Side-chain swaps in a minibinder against OsmC

The target is the osmotically inducible protein OsmC from Actinomycetes.

Target sequence: MHQGGDRFDINVRGHVIRTDQPTSDGGEDTGPTPTELFIASLAGCVAFYARRYLDRHGLPTEGLAVEADFQMGSRPARVARIEVRLTIPAGVPAERREPLLAVASHCTVHNSLMVTPEISVAFAGNG

Starting binder sequence: GLPLPEDLKKFPERFDKEGIRALIKALQRLFENTDDPKIRKIILYYEEKLDIILNALEYYIEPSEEQKKIIQEIFEFIKREYNN

Predicted structure:
Amino acid sequence: MHQGGDRFDINVRGHVIRTDQPTSDGGEDTGPTPTELFIASLAGCVAFYARRYLDRHGLPTEGLAVEADFQMGSRPARVARIEVRLTIPAGVPAERREPLLAVASHCTVHNSLMVTPEISVAFAGNG
Amino acid sequence: GLPLPEDLKKFPERFDKEGIRALIKALQRLFENTDDPKIRKIILYYEEKLDIILNALEYYIEPSEEQKKIIQEIFEFIKREYNN
């Protein structure tokens, strides 16, 4: 629901997520941009499956972290490159790094980017 | 050798989450009981495949036919390595 300026509150199963724009782009910087939220969803998804892998195999999870960077492309304006970097908890054996990355990389958000969904944008309700 | 877990004696009748978890558990037990680096690498590769399959099953997405063949391959590997 529009909240003034470039702000929107998005309801997701009763949770509210705020999107906005940076002040340099005429916003109020009260939340991430929609593009930043898109990148954050990938990072969060990778982290979720990384933690699940570690838990499943009895490995340490404290200190697991994720960072993401992205680059815009053109024609059309889009995210052209995403880099997700995992910080591996101390005590995880080196031989676990390759399978950890493979499993975490096959997350649902990543898969949805590799095999693109059908998308429909339409007016709500009763016409 | 290691005795084959009871959960696996019903395989290959199951490609559900419980069956996949049983395979992962069996592989982890083999991993903890072998020092051969070639076998450890194979175990980690098989665990990787099963972890991916299990993650998809959390969304009720059944394994593909190719994945079912891999699951069967893993089961046969476990039977051979458990020395029972």
């Amino acid at each position: 629901m529009h909240q003034g300026g470039d702000r929107f509150d998005i309801n997701v199963r009763g949770h509210v997520i705020r999107t906005d724009q940076p002040t340099s782009d005429g916003g109020e910087d009260t939340g991430p941009t929609p593009t930043e939220l898109f990148i954050a969803s990938l990072a969060g998804c990778v982290a979720f499956y990384a933690r699940r892998y570690l838990d499943r195999h009895g490995l340490p999870t404290e200190g697991l972290a994720v960072e993401a960077d992205f680059q815009m492309g053109s024609r059309p304006a889009r995210v052209a490159r995403i880099e997700v970097r995992l910080t591996i908890p101390a005590g995880v054996p080196a031989e676990r790094r390759e399978p950890l990355l493979a499993v975490a990389s096959h997350c649902t958000v990543h898969n949805s980017l590799m095999v693109t969904p059908e998308i429909s944008v339409a007016f709500a309700g009763n016409g | 050798g290691l005795p084959l877990p009871e959960d696996l004696k019903k395989f290959p009748e199951r490609f559900d989450k419980e069956g996949i978890r049983a395979l992962i558990k069996a592989l982890q037990r083999l991993f903890e009981n072998t020092d051969d680096p070639k076998i450890r690498k194979i175990i980690l590769y098989y665990e990787e495949k099963l972890d991916i399959i299990l993650n998809a099953l959390e969304y009720y997405i059944e394994p593909s036919e190719e994945q079912k063949k891999i699951i069967q391959e893993i089961f046969e590997f476990i039977k051979r390595e458990y020395n029972n």

All structures and outcomes are computed, not measured, with each effect drawn from comparing how modelled interfaces score.

With the starting binder as the parent, what does the swap D51W in its third helix do?

Prediction: The mutant scores far below the parent. Binder D51 forms a salt bridge with target R56, hydrogen-bonds to target H57 and rests against target Y53 and V103. The mutant cannot be placed reliably on the target, so its contacts are unknown. Tryptophan removes the charge and is probably too bulky for this spot.

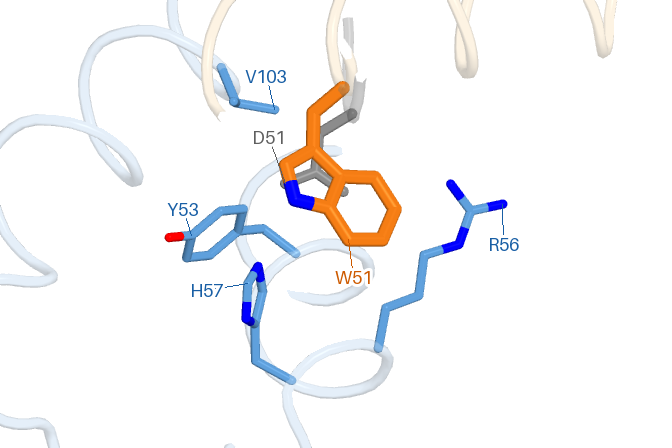
D51W beside target Y53, R56, H57 and V103, with the old side chain gray, the new one orange and target residues blue. Each close-up shows one of several predicted models, with close polar atoms joined by dashes; a bond that most other predictions lack is treated as absent in the text.

How does F31L, in the binder's second helix, fare?

Prediction: The swap is computed to be favorable, and this mutant becomes the parent. Phenylalanine lies against target E95, whereas leucine only grazes target R96, and binder Q28 loses its hydrogen bond to target H57. These contacts do not explain the gain.

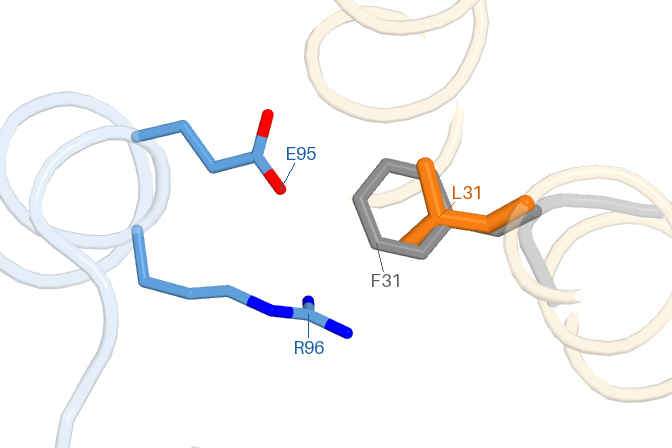
F31L with target E95 and R96.

What happens when the third helix takes D51H and N55W together?

Prediction: The modelled interaction gets much weaker. Binder H51 keeps the hydrogen bond to target H57 but loses the salt bridge to target R56. Binder W55 gives up asparagine's hydrogen bond to that same arginine, instead bonding to target Y49 and spreading over target H106, C107, T108 and N111. Binder R21 also brings its positive charge near target R56. Leaving that arginine without its polar partners may outweigh the added packing, though neither swap is tested alone.

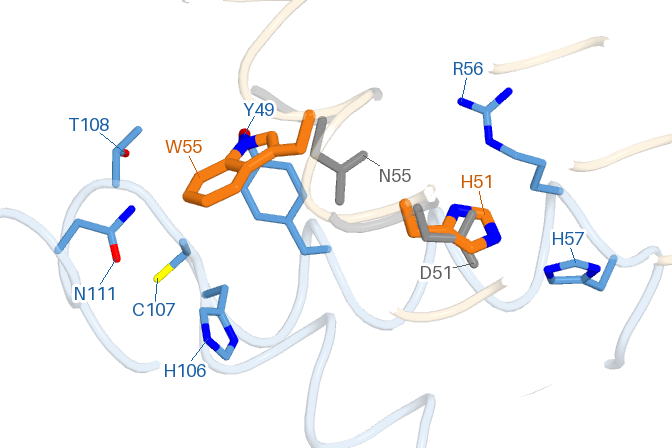
D51H and N55W with target Y49, R56, H57, H106, C107, T108 and N111.

What follows from Y59E, at the end of the third helix, combined with Y60G in the adjoining loop?

Prediction: This mutant scores above the parent, and both swaps are carried forward. Binder Y59 hydrogen-bonds to target Y49 and leans on target T108, while E59 only brushes that tyrosine. Binder position 60 has no lasting contact before or after, and binder N55 gains a hydrogen bond to target R52. An extra negative charge may suit the nearby target arginines, but the credit cannot be assigned to either swap.

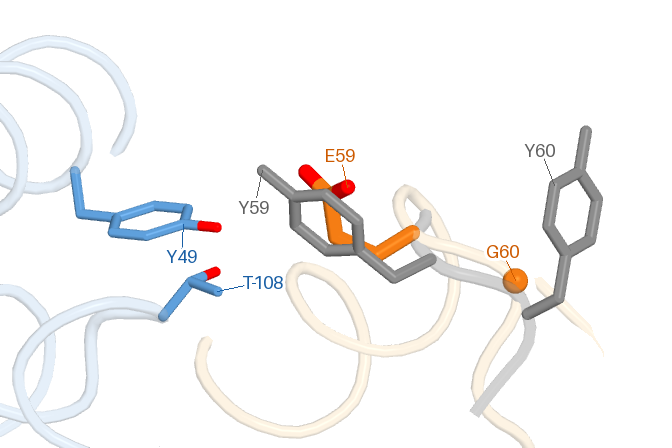
Y59E and Y60G with target Y49 and T108.

What is the effect of L44Y, earlier in the third helix?

Prediction: The swap is predicted to be harmless, and the parent stays. Like leucine, tyrosine lies against target E95 and R96, and it adds a hydrogen bond to the glutamate. Binder Q28 shifts its hydrogen bonding from target R96 to target H57 and the R56 backbone, while binder N55 loses its bond to target R52. A larger side chain seems acceptable here if the packing survives.

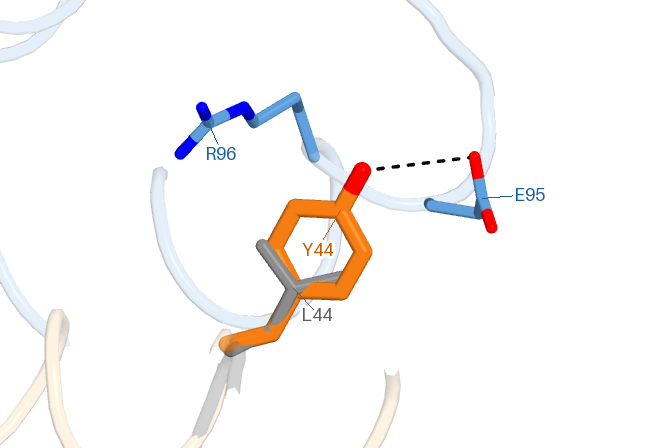
L44Y with target E95 and R96.

How does the binder respond to L31E in the second helix plus L44N in the third?

Prediction: The pair is computed to be strongly unfavorable. Binder E31 skims target R96 much as leucine does, but N44 no longer holds against target E95 and R96. The salt bridge from binder R40 to target E95 disappears, as does the contact of binder E48 with target P99. Lost packing at position 44 is a plausible cause, although the new acid may contribute.

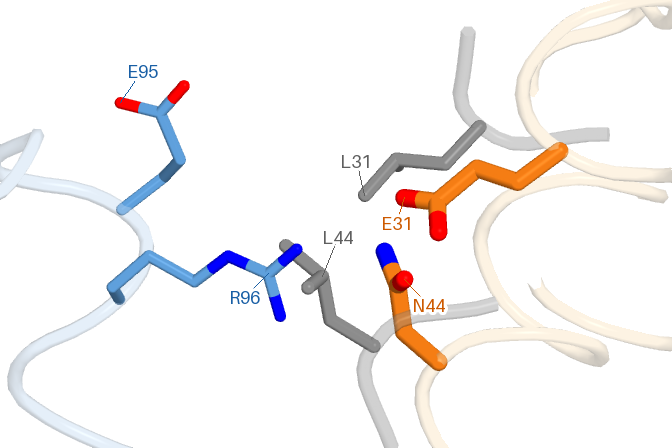
L44N and L31E with target E95 and R96.

What does L44K do on its own?

Prediction: It scores far below the parent. Lysine makes no stable contact where leucine meets target E95 and R96. Binder R40 again loses its salt bridge, and binder E48 comes away from target P99 and A102. Since leucine and tyrosine serve here and lysine does not, the site appears to need a largely nonpolar surface against the stems of those charged target side chains.

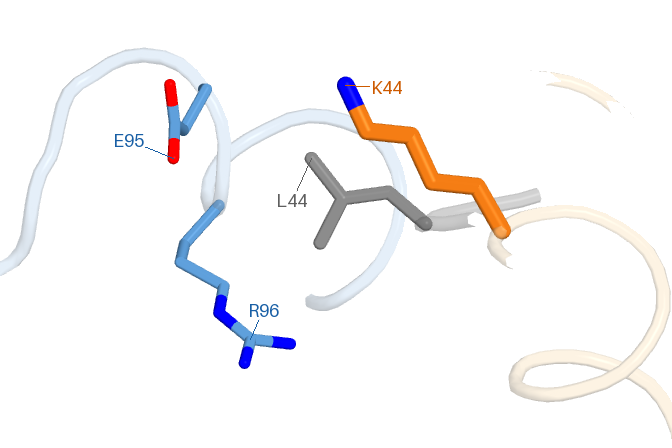
L44K with target E95 and R96.

What comes of P12K, in a binder loop?

Prediction: The mutant scores about level with the parent and is not kept. Neither proline nor lysine has a lasting contact with the target, which probably accounts for the indifference.

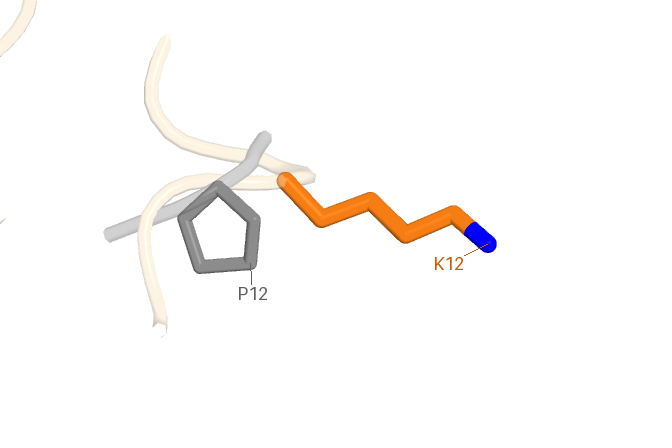
P12K, with no target residue near enough to draw.

What if E58D shortens an acid late in the third helix?

Prediction: The modelled interaction is essentially unchanged, so the parent remains. Glutamate only just reaches target R52, whereas aspartate forms a salt bridge with it. Binder N55 meanwhile loses its hydrogen bond to that arginine, so one polar contact may simply replace another.

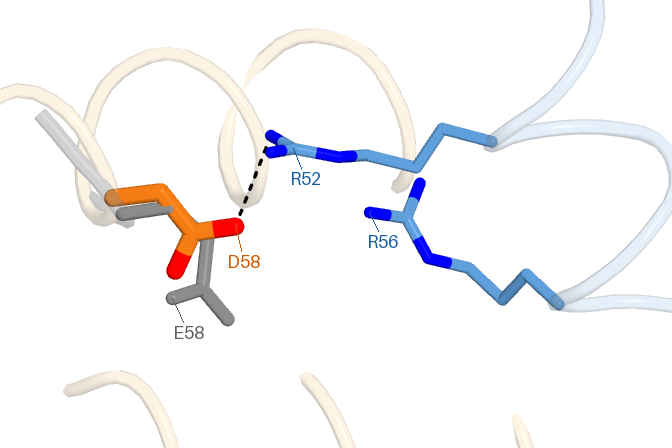
E58D with target R52 and R56.

And what if E58Y puts an aromatic ring there?

Prediction: This swap is computed to be neutral and is also left behind. Tyrosine makes glancing contact with target R52 and R56, and binder E59 settles against target T108. With glutamate, aspartate and tyrosine faring alike, binder position 58 looks permissive in this parent.

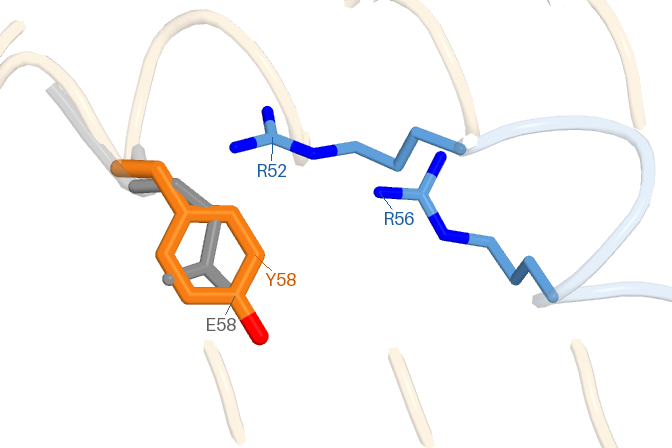
E58Y with target R52 and R56.

How do I24A in the second helix and D51G in the third fare together?

Prediction: They are predicted to be harmful. Alanine loses isoleucine's faint contact with target R56 and H57. Glycine loses aspartate's salt bridge and hydrogen bond to those residues, along with most of its packing. Binder N55 turns from target R52 and R56 to the backbone of target V103 and H106. The missing aspartate is the likelier cause, in line with the other position 51 mutants, but it is not isolated here.

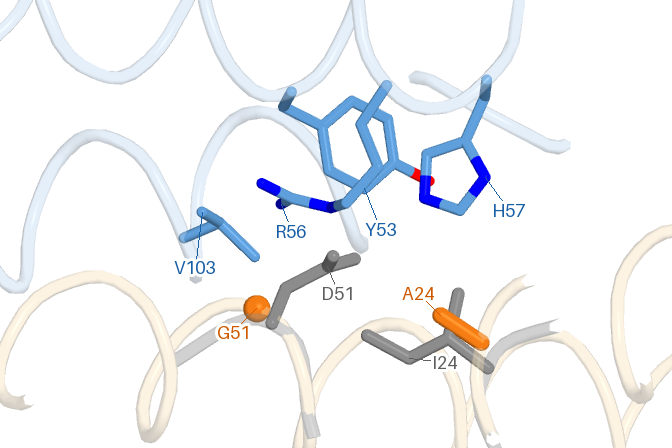
D51G and I24A with target Y53, R56, H57 and V103.

What results from pairing L31D in the second helix with I52T in the third?

Prediction: The modelled interaction gets weaker. Binder I52 covers target V103 and H106, while the smaller, more polar threonine scarcely reaches the valine. Binder D31 has no stable contact, and the bridge from binder R40 to target E95 is lost. Reduced nonpolar packing, an acid placed near target E95, or both could be responsible.

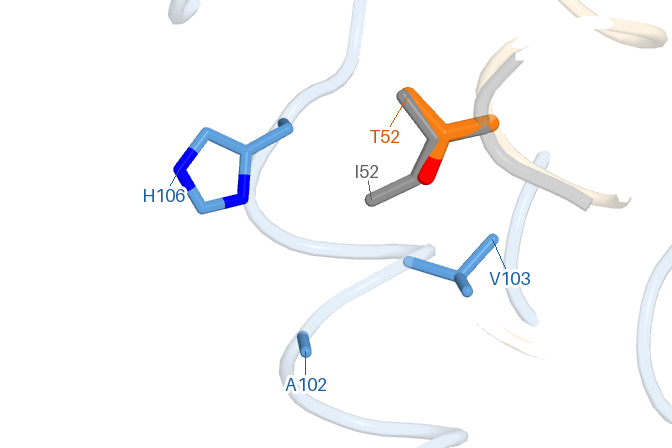
I52T with target A102, V103 and H106.

What does L23Q in the second helix change?

Prediction: The swap is predicted to be harmless, and the parent is retained. Neither side chain engages the target. Binder N55 loses its hydrogen bond to target R52, suggesting that this bond matters little.

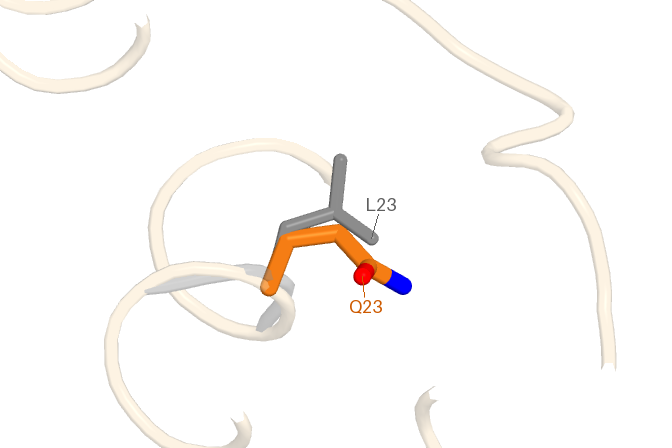
L23Q, with no target residue near enough to draw.

How does a mutant with I24F in the second helix and E48R in the third compare?

Prediction: It scores below the parent. Phenylalanine sits more fully against target R56 and H57 than isoleucine does. Arginine keeps glutamate's contacts with target P99 and A102 and adds a salt bridge to target E98, but leaves target V103. Losing the valine contact may matter, though the contacts give no clear explanation and either swap could be at fault.

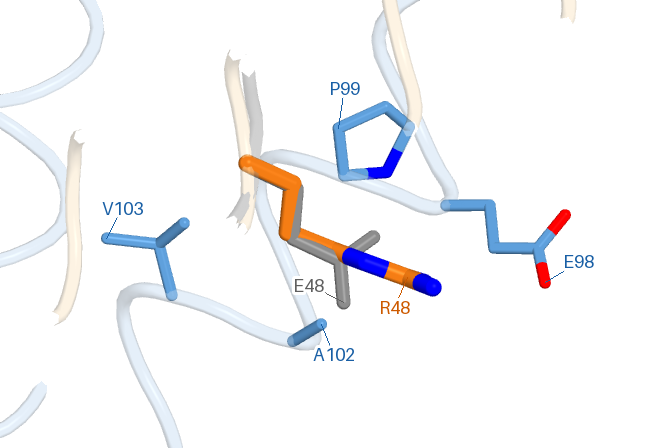
E48R with target E98, P99, A102 and V103.

What happens with E48V alone?

Prediction: The modelled interaction gets stronger, and this mutant becomes the parent. Glutamate lays a charged side chain over nonpolar target P99, A102 and V103. Valine still meets the proline and valine, probably without the cost of drawing a charge out of water. Elsewhere, binder Q28 moves from target R96 to hydrogen-bond with target H57 and the R56 backbone, and binder I52 loses contact with target V103.

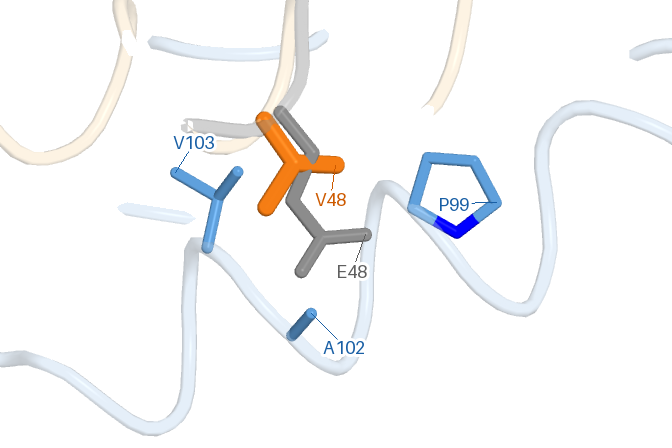
E48V with target P99, A102 and V103.

What is the effect of E59P at the end of the third helix?

Prediction: The swap is computed to be unfavorable. In the current parent, binder E59 hydrogen-bonds to target Y49, and binder E58 forms salt bridges with target R52 and R56. Proline makes no lasting contact, and the bridge to target R52 goes too. Lacking a backbone amide hydrogen, proline may also disturb the helix end.

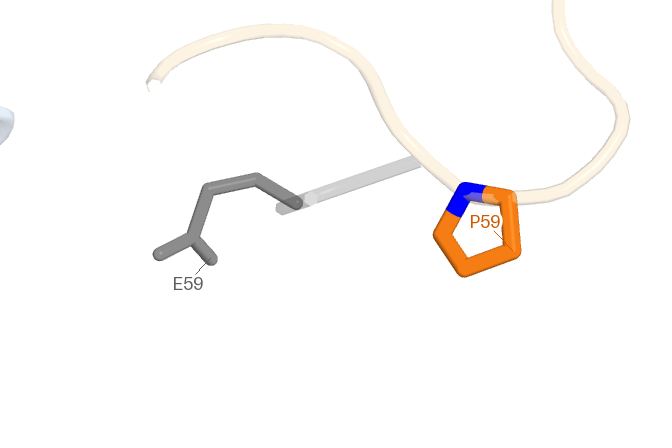
E59P, with the old binder laid onto the new pose and no target residue near enough to draw.

What do N55D and L57K, both in the third helix, do together?

Prediction: The mutant scores about the same as the parent and is not adopted. Binder D55 stays against target Y49 and replaces asparagine's hydrogen bond to target R56 with salt bridges to target R52 and R56. Binder position 57 remains out of steady contact. However, binder E58 loses its bridges to the same arginines, and binder E59 its bond to target Y49, so the acids may be competing for partners.

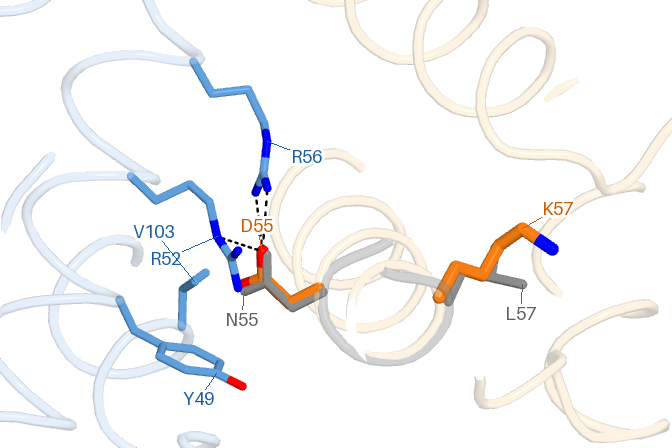
N55D and L57K with target Y49, R52, R56 and V103.

The best design overall carries F31L, E48V, Y59E and Y60G. It scores far above the start, and its interface is predicted with confidence.

Final binder sequence: GLPLPEDLKKFPERFDKEGIRALIKALQRLLENTDDPKIRKIILYYEVKLDIILNALEEGIEPSEEQKKIIQEIFEFIKREYNN

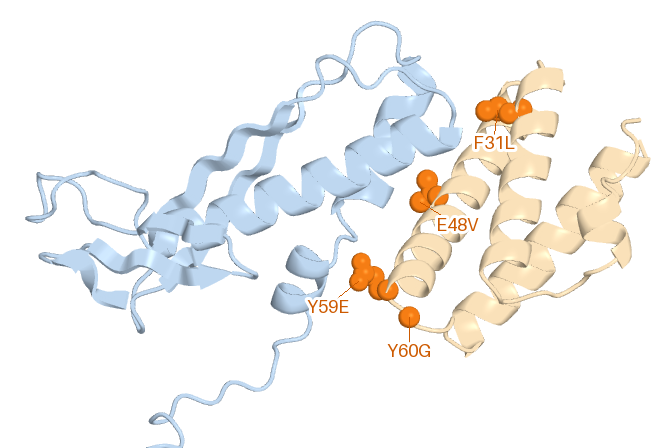
The whole final complex, with the target pale blue, the binder pale orange and side chains that differ from the start as orange spheres.

For this target, the predictions favor an interface carried mainly by the binder's third helix. At binder position 51 they favor aspartate, paired with target R56 and H57. Position 44 needs leucine or tyrosine against target E95 and R96, which form salt bridges with binder R40 and E47 respectively. Valine at binder position 48 suits target P99 and V103, and isoleucine at 52 is retained against target H106. In the second helix, leucine is preferred to phenylalanine at 31, and binder Q28 supplies hydrogen bonds.

Near target Y49, R52 and R56, the predictions favor polar or acidic side chains at binder positions 55 and 59, with more freedom at 58. They argue against replacing binder D51 and against lysine at 44 or proline at 59. On the less direct evidence of paired swaps, they also discourage phenylalanine at 24, acids at 31, asparagine at 44, arginine at 48, threonine at 52 and tryptophan at 55.